The target is a CENP-V/GFA domain-containing protein from bacteria.

Target sequence: MRVTGACQCGEIRYQAEVDPQAVGICHCTDCQRLTGSAYRVTVAALSGQFQLLTGEAKSYRKMGDSGRPSHQFFCGHCGSPMWRESADGEIGLRLGCIDQRRALAPTHQSFGKSALPFVFALQQLPENRDN

Starting binder sequence: NIDLDALSPEELVEAWIQMLEKNGMPDEAQQYREYFADFSEEQIEKAVAKQGNIWRAQIRYYQ

Modelled complex:
């Protein structure tokens, strides 16, 4: 599936081919901190099918649990977390920056012992759809 | 008022793609028609096993 993405300010734009059956949720505390959200949603790009179109992302190098580095890419102007590059050069796109995100559904999740329990009860909250 | 839990795997995929078309995602819907076009019955069943509950929730959201 072909997708496009941008940061909030629009300075960074990319295109990619993704596997729509490879959409993962991670609840670990590192993912919570890196995204500033209750969990991370990542869409796997097909190998060699990621192309930066405009702009230049900043990166943060993080050692993964395997002891291998990964690079977290974000917009230096607006702060949007945009993608991760693994040590193998594989690209994981942050769902929130993908223009087609409404058509991408999670296929699996990693609960980690640190999942925030409220995530499993969101439909019980009062809703105002007209904000 | 379609019972989404009673749909076959192939019927659920079609219902989900139609939901995308009707809700401002016609290009995405077309890409999914092409993506699933060559799927075997077994491959469709596996896809629904992964995402079917989410697809049902999305269809209900737009109803």
């Amino acid at each position: 599936m072909r997708v496009t993405g941008a940061c909030q300010c629009g300075e960074i734009r990319y295109q990619a081919e993704v596997d729509p059956q490879a959409v993962g949720i991670c609840h670990c505390t590192d993912c919570q901190r890196l995204t500033g959200s209750a969990y991370r949603v990542t869409v796997a790009a097909l190998s060699g099918q990621f192309q930066l179109l405009t702009g230049e992302a900043k990166s943060y190098r993080k050692m993964g649990d395997s002891g291998r580095p990964s690079h977290q890419f974000f917009c230096g102007h607006c702060g949007s977390p945009m993608w991760r590059e693994s040590a193998d050069g594989e690209i994981g796109l942050r769902l929130g920056c993908i223009d087609q995100r409404r058509a991408l559904a999670p296929t699996h999740q990693s609960f980690g012992k640190s999942a925030l329990p409220f995530v499993f009860a969101l439909q019980q909250l009062p809703e105002n759809r007209d904000n | 008022n379609i019972d989404l839990d009673a749909l076959s795997p192939e019927e659920l995929v079609e219902a989900w793609i139609q939901m995308l078309e009707k809700n401002g995602m016609p290009d995405e819907a077309q890409q999914y028609r092409e993506y699933f076009a060559d799927f075997s019955e077994e491959q469709i069943e596996k896809a629904v096993a992964k995402q079917g509950n989410i697809w049902r929730a999305q269809i209900r959201y737009y109803q």

Every structure and every effect on binding described here is a computed prediction, plausible but not measured.

With Tyr32Arg, the binder is predicted to hold the target far less firmly than its parent, the starting design. Tyr32, in the binder's second helix, lies against target Met1, Pro20 and Ala103 and hydrogen-bonds to the Ala103 backbone. The arginine variant has no reliable bound position. A flexible, charged side chain is probably a poor substitute for a ring that covers nonpolar surface while offering a hydroxyl to the backbone. Tyr32 stays.

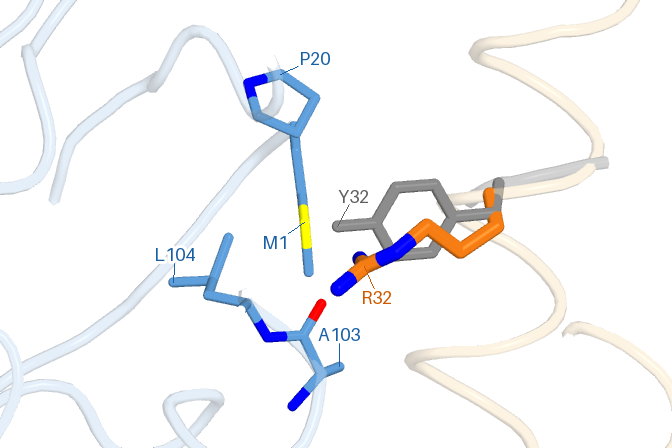
Tyr32Arg laid onto the parent's pose, with the old side chain in gray, the new one in orange, and target Met1, Pro20, Ala103 and Leu104 in blue. These views use one predicted model apiece and draw its polar contacts as dashes; some don't hold up in repeat predictions, and the text doesn't count them.

Gln31Arg is likely a large setback. In the parent, this second-helix glutamine hydrogen-bonds to the backbone of target Arg2; after the mutation, the binder cannot be placed with confidence. Arginine may be too long to reproduce that bond, and it would bring a positive charge close to another arginine. The mutation is dropped.

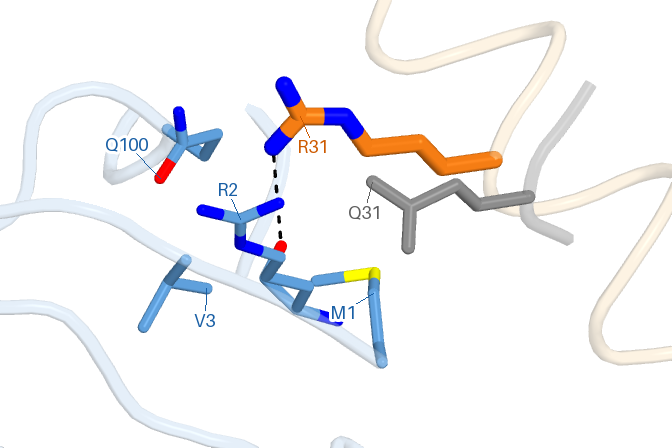
Gln31Arg beside target Met1, Arg2, Val3 and Gln100.

In the modelled complex, Gln51Glu sharply reduces affinity. Gln51, in the binder's third helix, hydrogen-bonds to the backbone of target Pro20 and Ala105 and rests against Thr107. Glutamate has almost the same shape, yet leaves the binding geometry uncertain. The likely trouble is its charge, which is costly to remove from water and unwelcome near backbone carbonyl oxygens. The parent is unchanged.

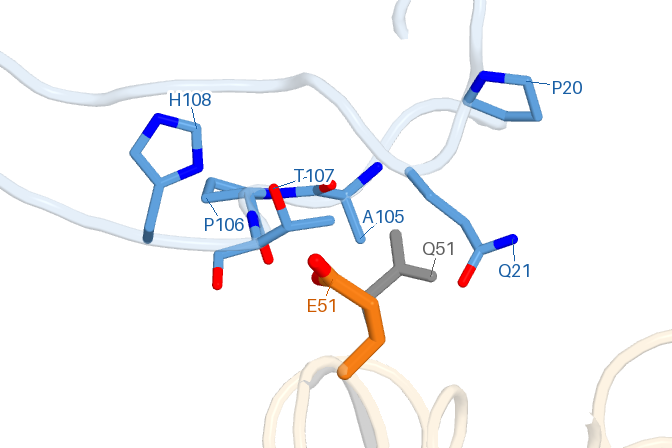
Gln51Glu laid onto the parent's pose, with target Pro20, Gln21 and Ala105 through His108.

Carrying Phe39Ile, the binder is expected to bind the target less readily. Phe39 sits in a binder loop and only grazes target Gln21, while isoleucine makes no lasting contact. So small a difference hardly explains the loss, though the ring might help support the binder's own fold. Phenylalanine is kept.

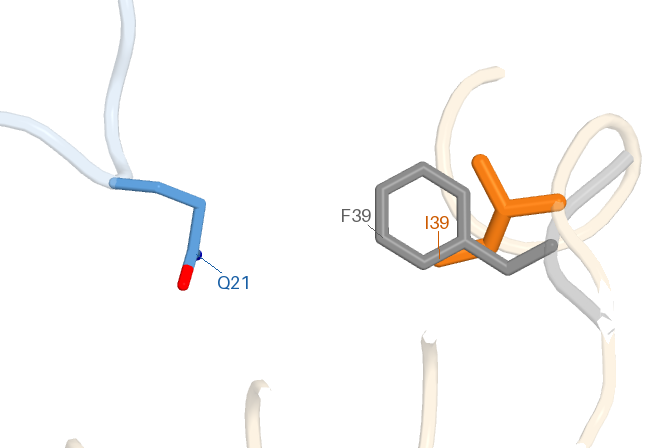
Phe39Ile near target Gln21.

With Ile54Lys, the binder's predicted hold on the target is much weaker. Ile54 extends from the third helix to meet target Ala105, and with lysine there no dependable complex emerges. A long, charged side chain presumably fits badly against this small nonpolar residue, which offers nothing to balance the charge. The variant is set aside.

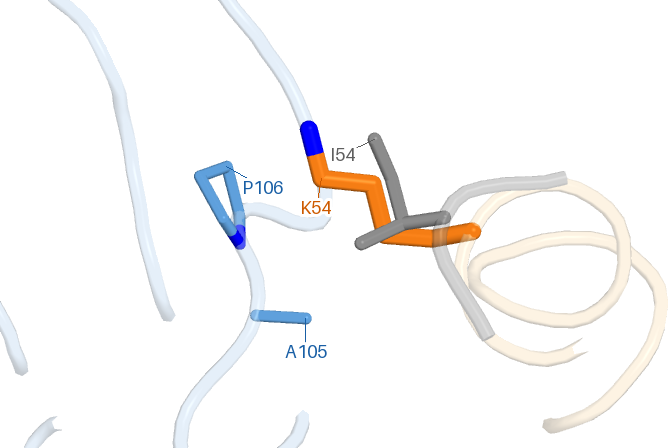
Ile54Lys with target Ala105 and Pro106.

Lys50Arg is likely a wash. Either side chain reaches from the binder's third helix to lie against target Thr107. Both are long and positively charged, so the swap seems to preserve what this contact needs without adding anything useful. The parent keeps its lysine.

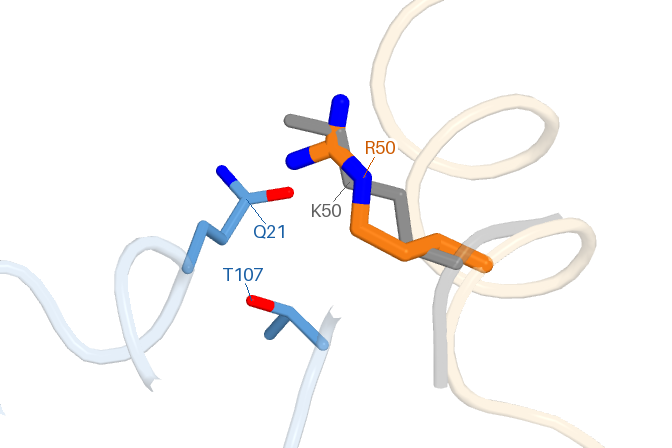
Lys50Arg beside target Gln21 and Thr107.

Together, Met25Gln and Glu28Gln are computed to lower affinity greatly. The binder's loop residue Met25 nestles against target Arg102 and Ala103, while Glu28, in the second helix, meets target Met1, Gln100 and Ala103. The double variant finds no convincing position on the target. Making position 25 polar could be responsible, as could removing the charge at 28, but the effects cannot be separated. Neither mutation is kept.

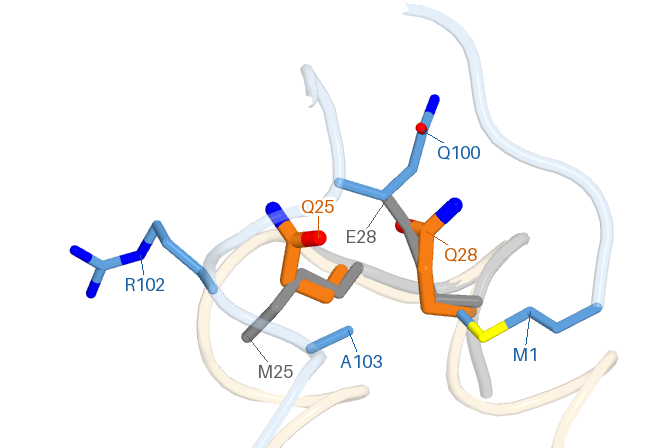
Met25Gln and Glu28Gln with target Met1, Gln100, Arg102 and Ala103.

After Tyr35Ala, the binder is predicted to engage the target less readily. Tyr35, in the second helix, covers target Pro20 and hydrogen-bonds to Gln21; alanine keeps hold of neither. Elsewhere, binder Trp16 gains contact with target Ala103 and binder Gln31 with target Met1, while binder Tyr32 loses its packing against Ala103. Aromatic rings pair well with proline, and the new contacts apparently do not make up for the missing tyrosine. Tyr35 stays.

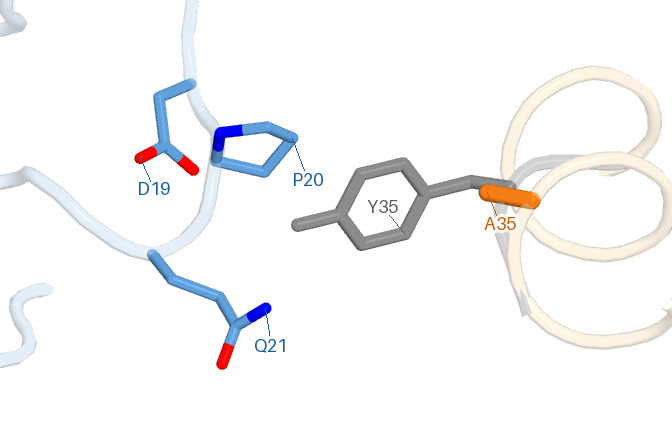
Tyr35Ala beside target Asp19, Pro20 and Gln21.

With Asn23Leu, the modelled binder holds the target about as firmly as before. Asn23, in the first helix, has a backbone-mediated hydrogen bond with target Arg102, which leucine merely brushes. Target Ala103 also trades contact with binder Met25 for contact with binder Trp16. Either the bond is worth little or the changes offset one another, and the parent stands.

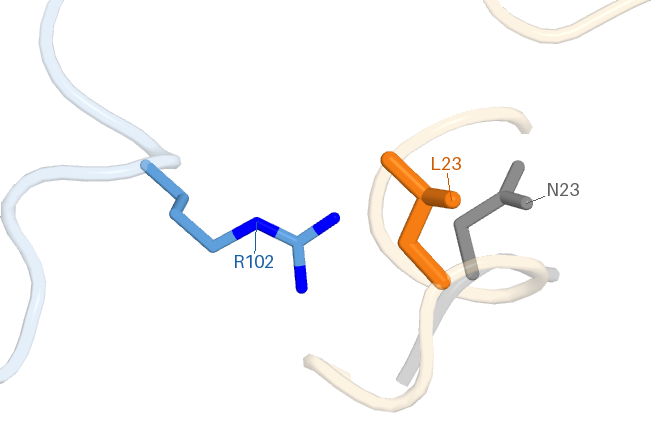
Asn23Leu next to target Arg102.

Leu20Glu is likely a major setback. Leu20, in the binder's first helix, makes a hydrophobic contact with target Ala103, and the glutamate variant cannot be positioned reliably. A carboxylate is a poor partner for alanine's methyl group, and it might also disturb packing between the binder's helices. Leucine is retained.

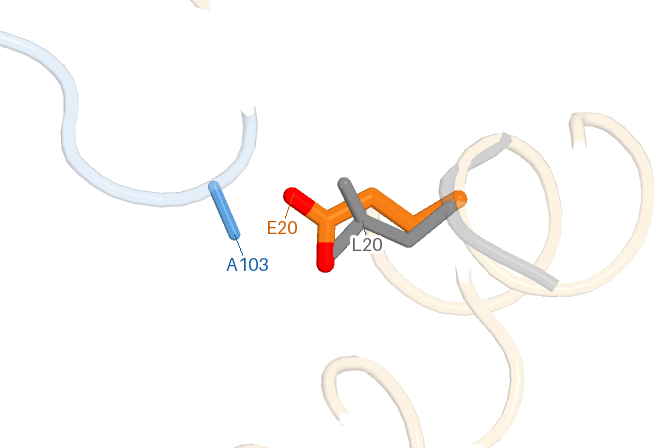
Leu20Glu facing target Ala103.

For the bound complex, Glu28Ser with Lys50Ile is predicted to be an affinity-reducing change. The short serine only skims target Met1, Gln100 and Ala103, where glutamate sat snugly. Ile50 preserves the contact with target Thr107, and binder Tyr62 gains packing against target Arg102. Lost reach at position 28 is the more visible explanation, although neither mutation is tested alone. Both are dropped.

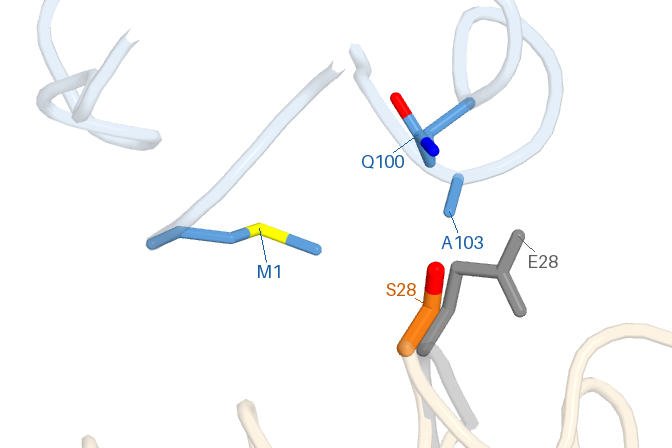
Glu28Ser with target Met1, Gln100 and Ala103.

Given Ile54Ser, the binder is expected to bind the target more readily. Serine keeps isoleucine's contact with target Ala105, adds one with Pro106 and hydrogen-bonds to the Pro106 backbone. Other contacts appear too: binder Trp16 meets target Ala103, binder Tyr35 packs against target Gln21, and binder Lys50 bonds to the Gln21 backbone. Unlike the lysine tried here earlier, a small, uncharged polar residue may let the helix settle against the target loop. This variant becomes the parent.

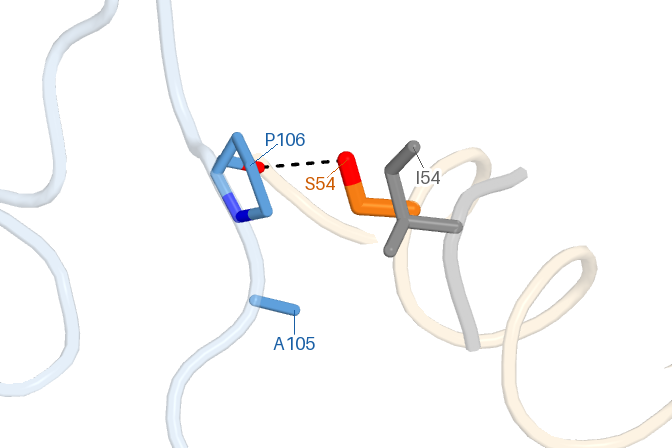
Ile54Ser beside target Ala105 and Pro106.

With Gln58Met and Tyr61Phe, both in the third helix, the binder is computed to grip the target more firmly. Methionine stays against target Ala105 but gives up glutamine's hydrogen bond to the Arg102 backbone. Phenylalanine loses both the bond and the packing that tyrosine had with target Arg129. These losses do not explain the gain. Methionine may be a better nonpolar partner for Ala105, but neither mutation can be credited alone. Both pass into the new parent.

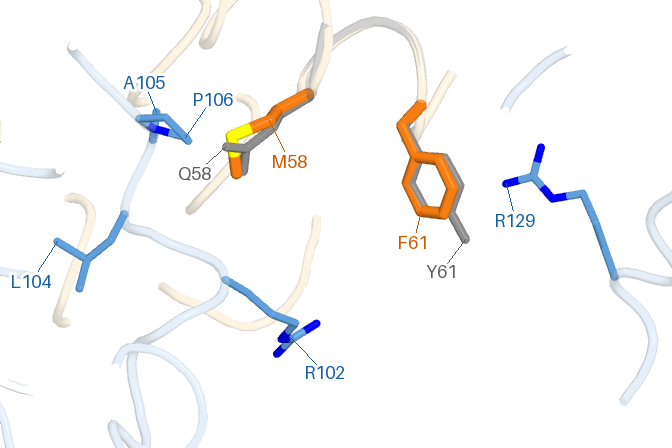
Gln58Met and Tyr61Phe with target Arg102, Leu104, Ala105, Pro106 and Arg129.

Gln51Leu is likely an improvement. Leucine still rests against target Thr107, although it cannot make glutamine's bonds to the Pro20 and Ala105 backbone. Target Gln21 now touches binder Ala47, while losing its packing with binder Tyr35 and its backbone bond to binder Lys50. An interface hydrogen bond must repay the cost of pulling polar groups out of water, and glutamine's may barely have done so. That reading also fits the poor showing of glutamate, which is costlier still to bury. Leu51 joins the parent.

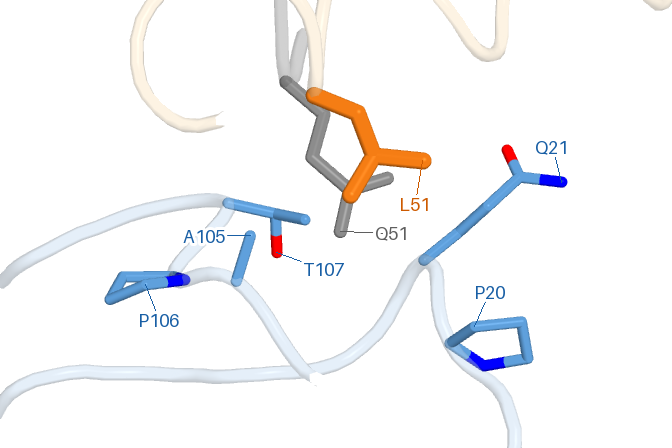
Gln51Leu among target Pro20, Gln21, Ala105, Pro106 and Thr107.

In the predicted complex, Tyr32Ile lowers affinity. Isoleucine only just reaches target Met1 and Pro20, and it loses tyrosine's packing and backbone bond at Ala103. A new hydrogen bond from binder Tyr35 to target Asp19 does not appear to compensate. Taken with the arginine variant, this suggests that neither hydrophobicity nor length is enough by itself at position 32. The tyrosine remains.

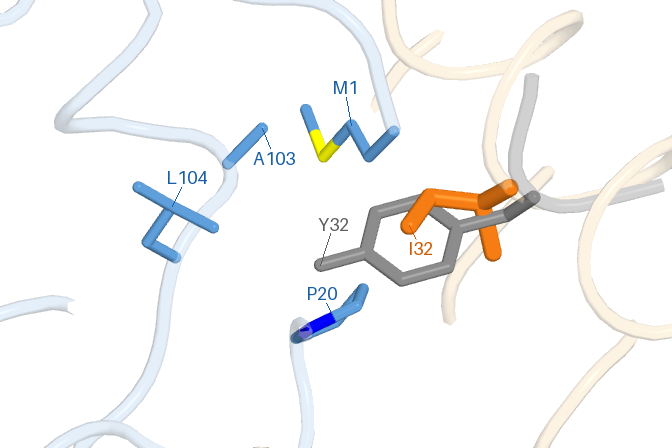
Tyr32Ile with target Met1, Pro20, Ala103 and Leu104.

Bearing Ala47Asp, the binder is predicted to bind far less readily. Ala47, in the third helix, touches target Gln21; aspartate keeps that contact and even adds a hydrogen bond to it. The contacts alone therefore do not account for the result. One possibility is that confining a charge in this spot costs much more than the bond returns. The parent keeps alanine.

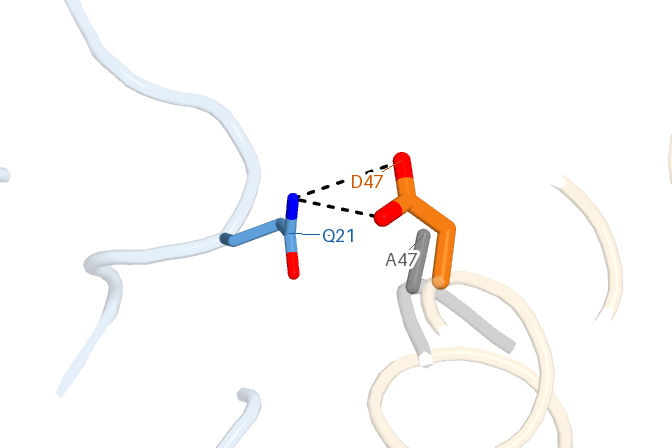
Ala47Asp next to target Gln21.

With Tyr32Trp and Leu51Phe, the binder is expected to hold the target much less firmly. Tryptophan retains the contacts with target Met1 and Pro20 and the bond to the Ala103 backbone, but no longer packs against Ala103. Phenylalanine reaches target Pro20 and Gln21 as well as Thr107, and binder Lys50 gains a bond to Gln21. Meanwhile, binder Met25, Glu28 and Ala47 lose their respective contacts with target Ala103, Met1 and Gln21. The larger rings may wedge the surfaces apart, though either could be chiefly responsible. Neither is carried forward.

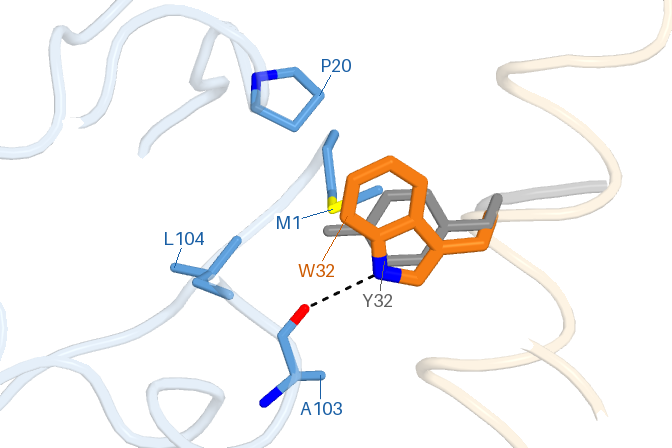
Tyr32Trp beside target Met1, Pro20, Ala103 and Leu104.

Glu28Lys combined with Ala47Leu is likely a severe setback. In the parent, Glu28 lies against target Met1, Gln100 and Ala103, and binder Ala47 against target Gln21; the variant has no trustworthy bound arrangement. Reversing a charge near target Arg102 could be unfavorable, and so could crowding Gln21 with a bulkier side chain. The pair leaves that question open, and the parent is unchanged.

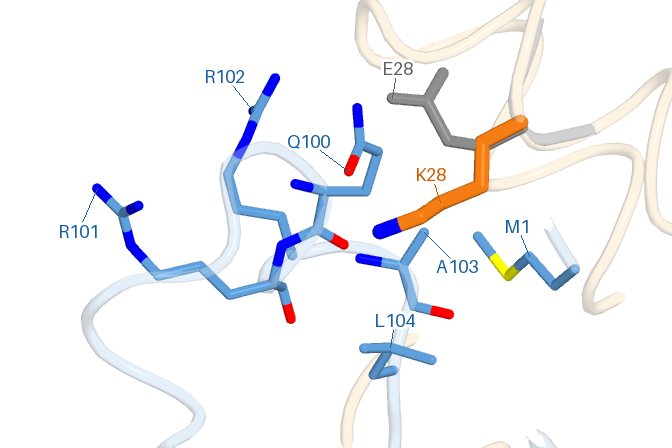
Glu28Lys laid onto the parent's pose, with target Met1 and Gln100 through Leu104.

For the binder on its target, Ser54Trp is computed to cut affinity sharply. Tryptophan lies against target Ala105 and Pro106 but lacks serine's bond to the Pro106 backbone. Binder Met58 also loses touch with target Ala105, while binder Tyr35 gains a bond to target Asp19. Since serine outperforms isoleucine, lysine and tryptophan here, the site probably suits a small hydrogen-bonding residue and has little room for bulk. Ser54 stays.

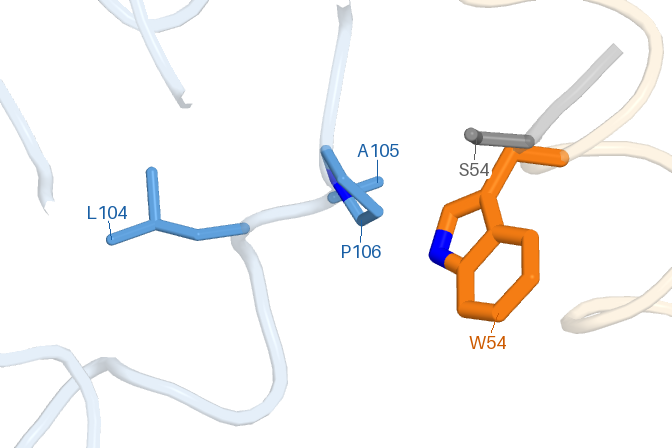
Ser54Trp with target Leu104, Ala105 and Pro106.

The best design overall carries Gln51Leu, Ile54Ser, Gln58Met and Tyr61Phe, all in the third helix. It is predicted to bind far better than the starting design, and its interface is modelled with confidence.

Final binder sequence: NIDLDALSPEELVEAWIQMLEKNGMPDEAQQYREYFADFSEEQIEKAVAKLGNSWRAMIRFYQ

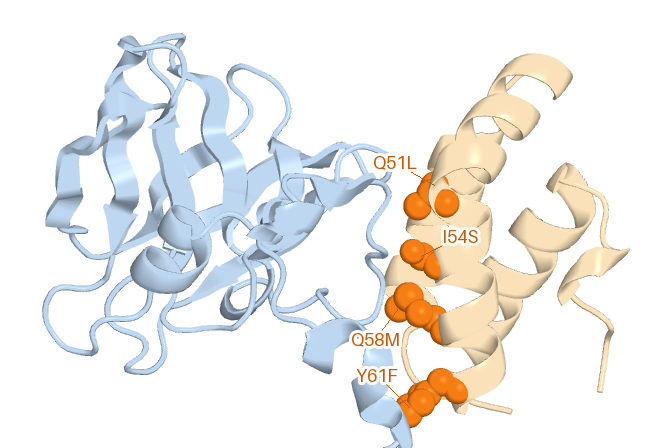
The whole final complex, with the target in pale blue, the binder in pale orange and the side chains that differ from the start as orange spheres.

The predictions favor a binder that covers the target's Met1 and Arg2, its Pro20 and Gln21, and its loop residues from Gln100 to Thr107, using close nonpolar packing and well-placed, uncharged hydrogen bonds. On the binder's second helix, they favor tyrosine at 32 to span target Met1, Pro20 and Ala103, tyrosine at 35 for target Pro20 and Gln21, and glutamine at 31 for the backbone of target Arg2. Target Ala103 is surrounded by the binder's hydrophobic Trp16, Leu20 and Met25, along with Glu28, though Trp16 is never varied and the evidence for 25 and 28 comes only from paired mutations.

On the third helix, the preferred side chains are alanine at 47 against target Gln21, leucine at 51 against target Thr107, and serine at 54 bonded to the backbone of target Pro106. Methionine at 58, against target Ala105, is favored jointly with phenylalanine at 61. Binder position 50 accepts lysine or arginine, and position 23 asparagine or leucine.

The predictions argue against new charges at binder positions 20, 31, 32, 47, 51 and 54, against trimming the aromatic residues at 32, 35 and 39, and against added bulk at 54 or at 32 and 51 together. On this target, they favor a side chain of suitable size and polarity over one that simply makes more contacts.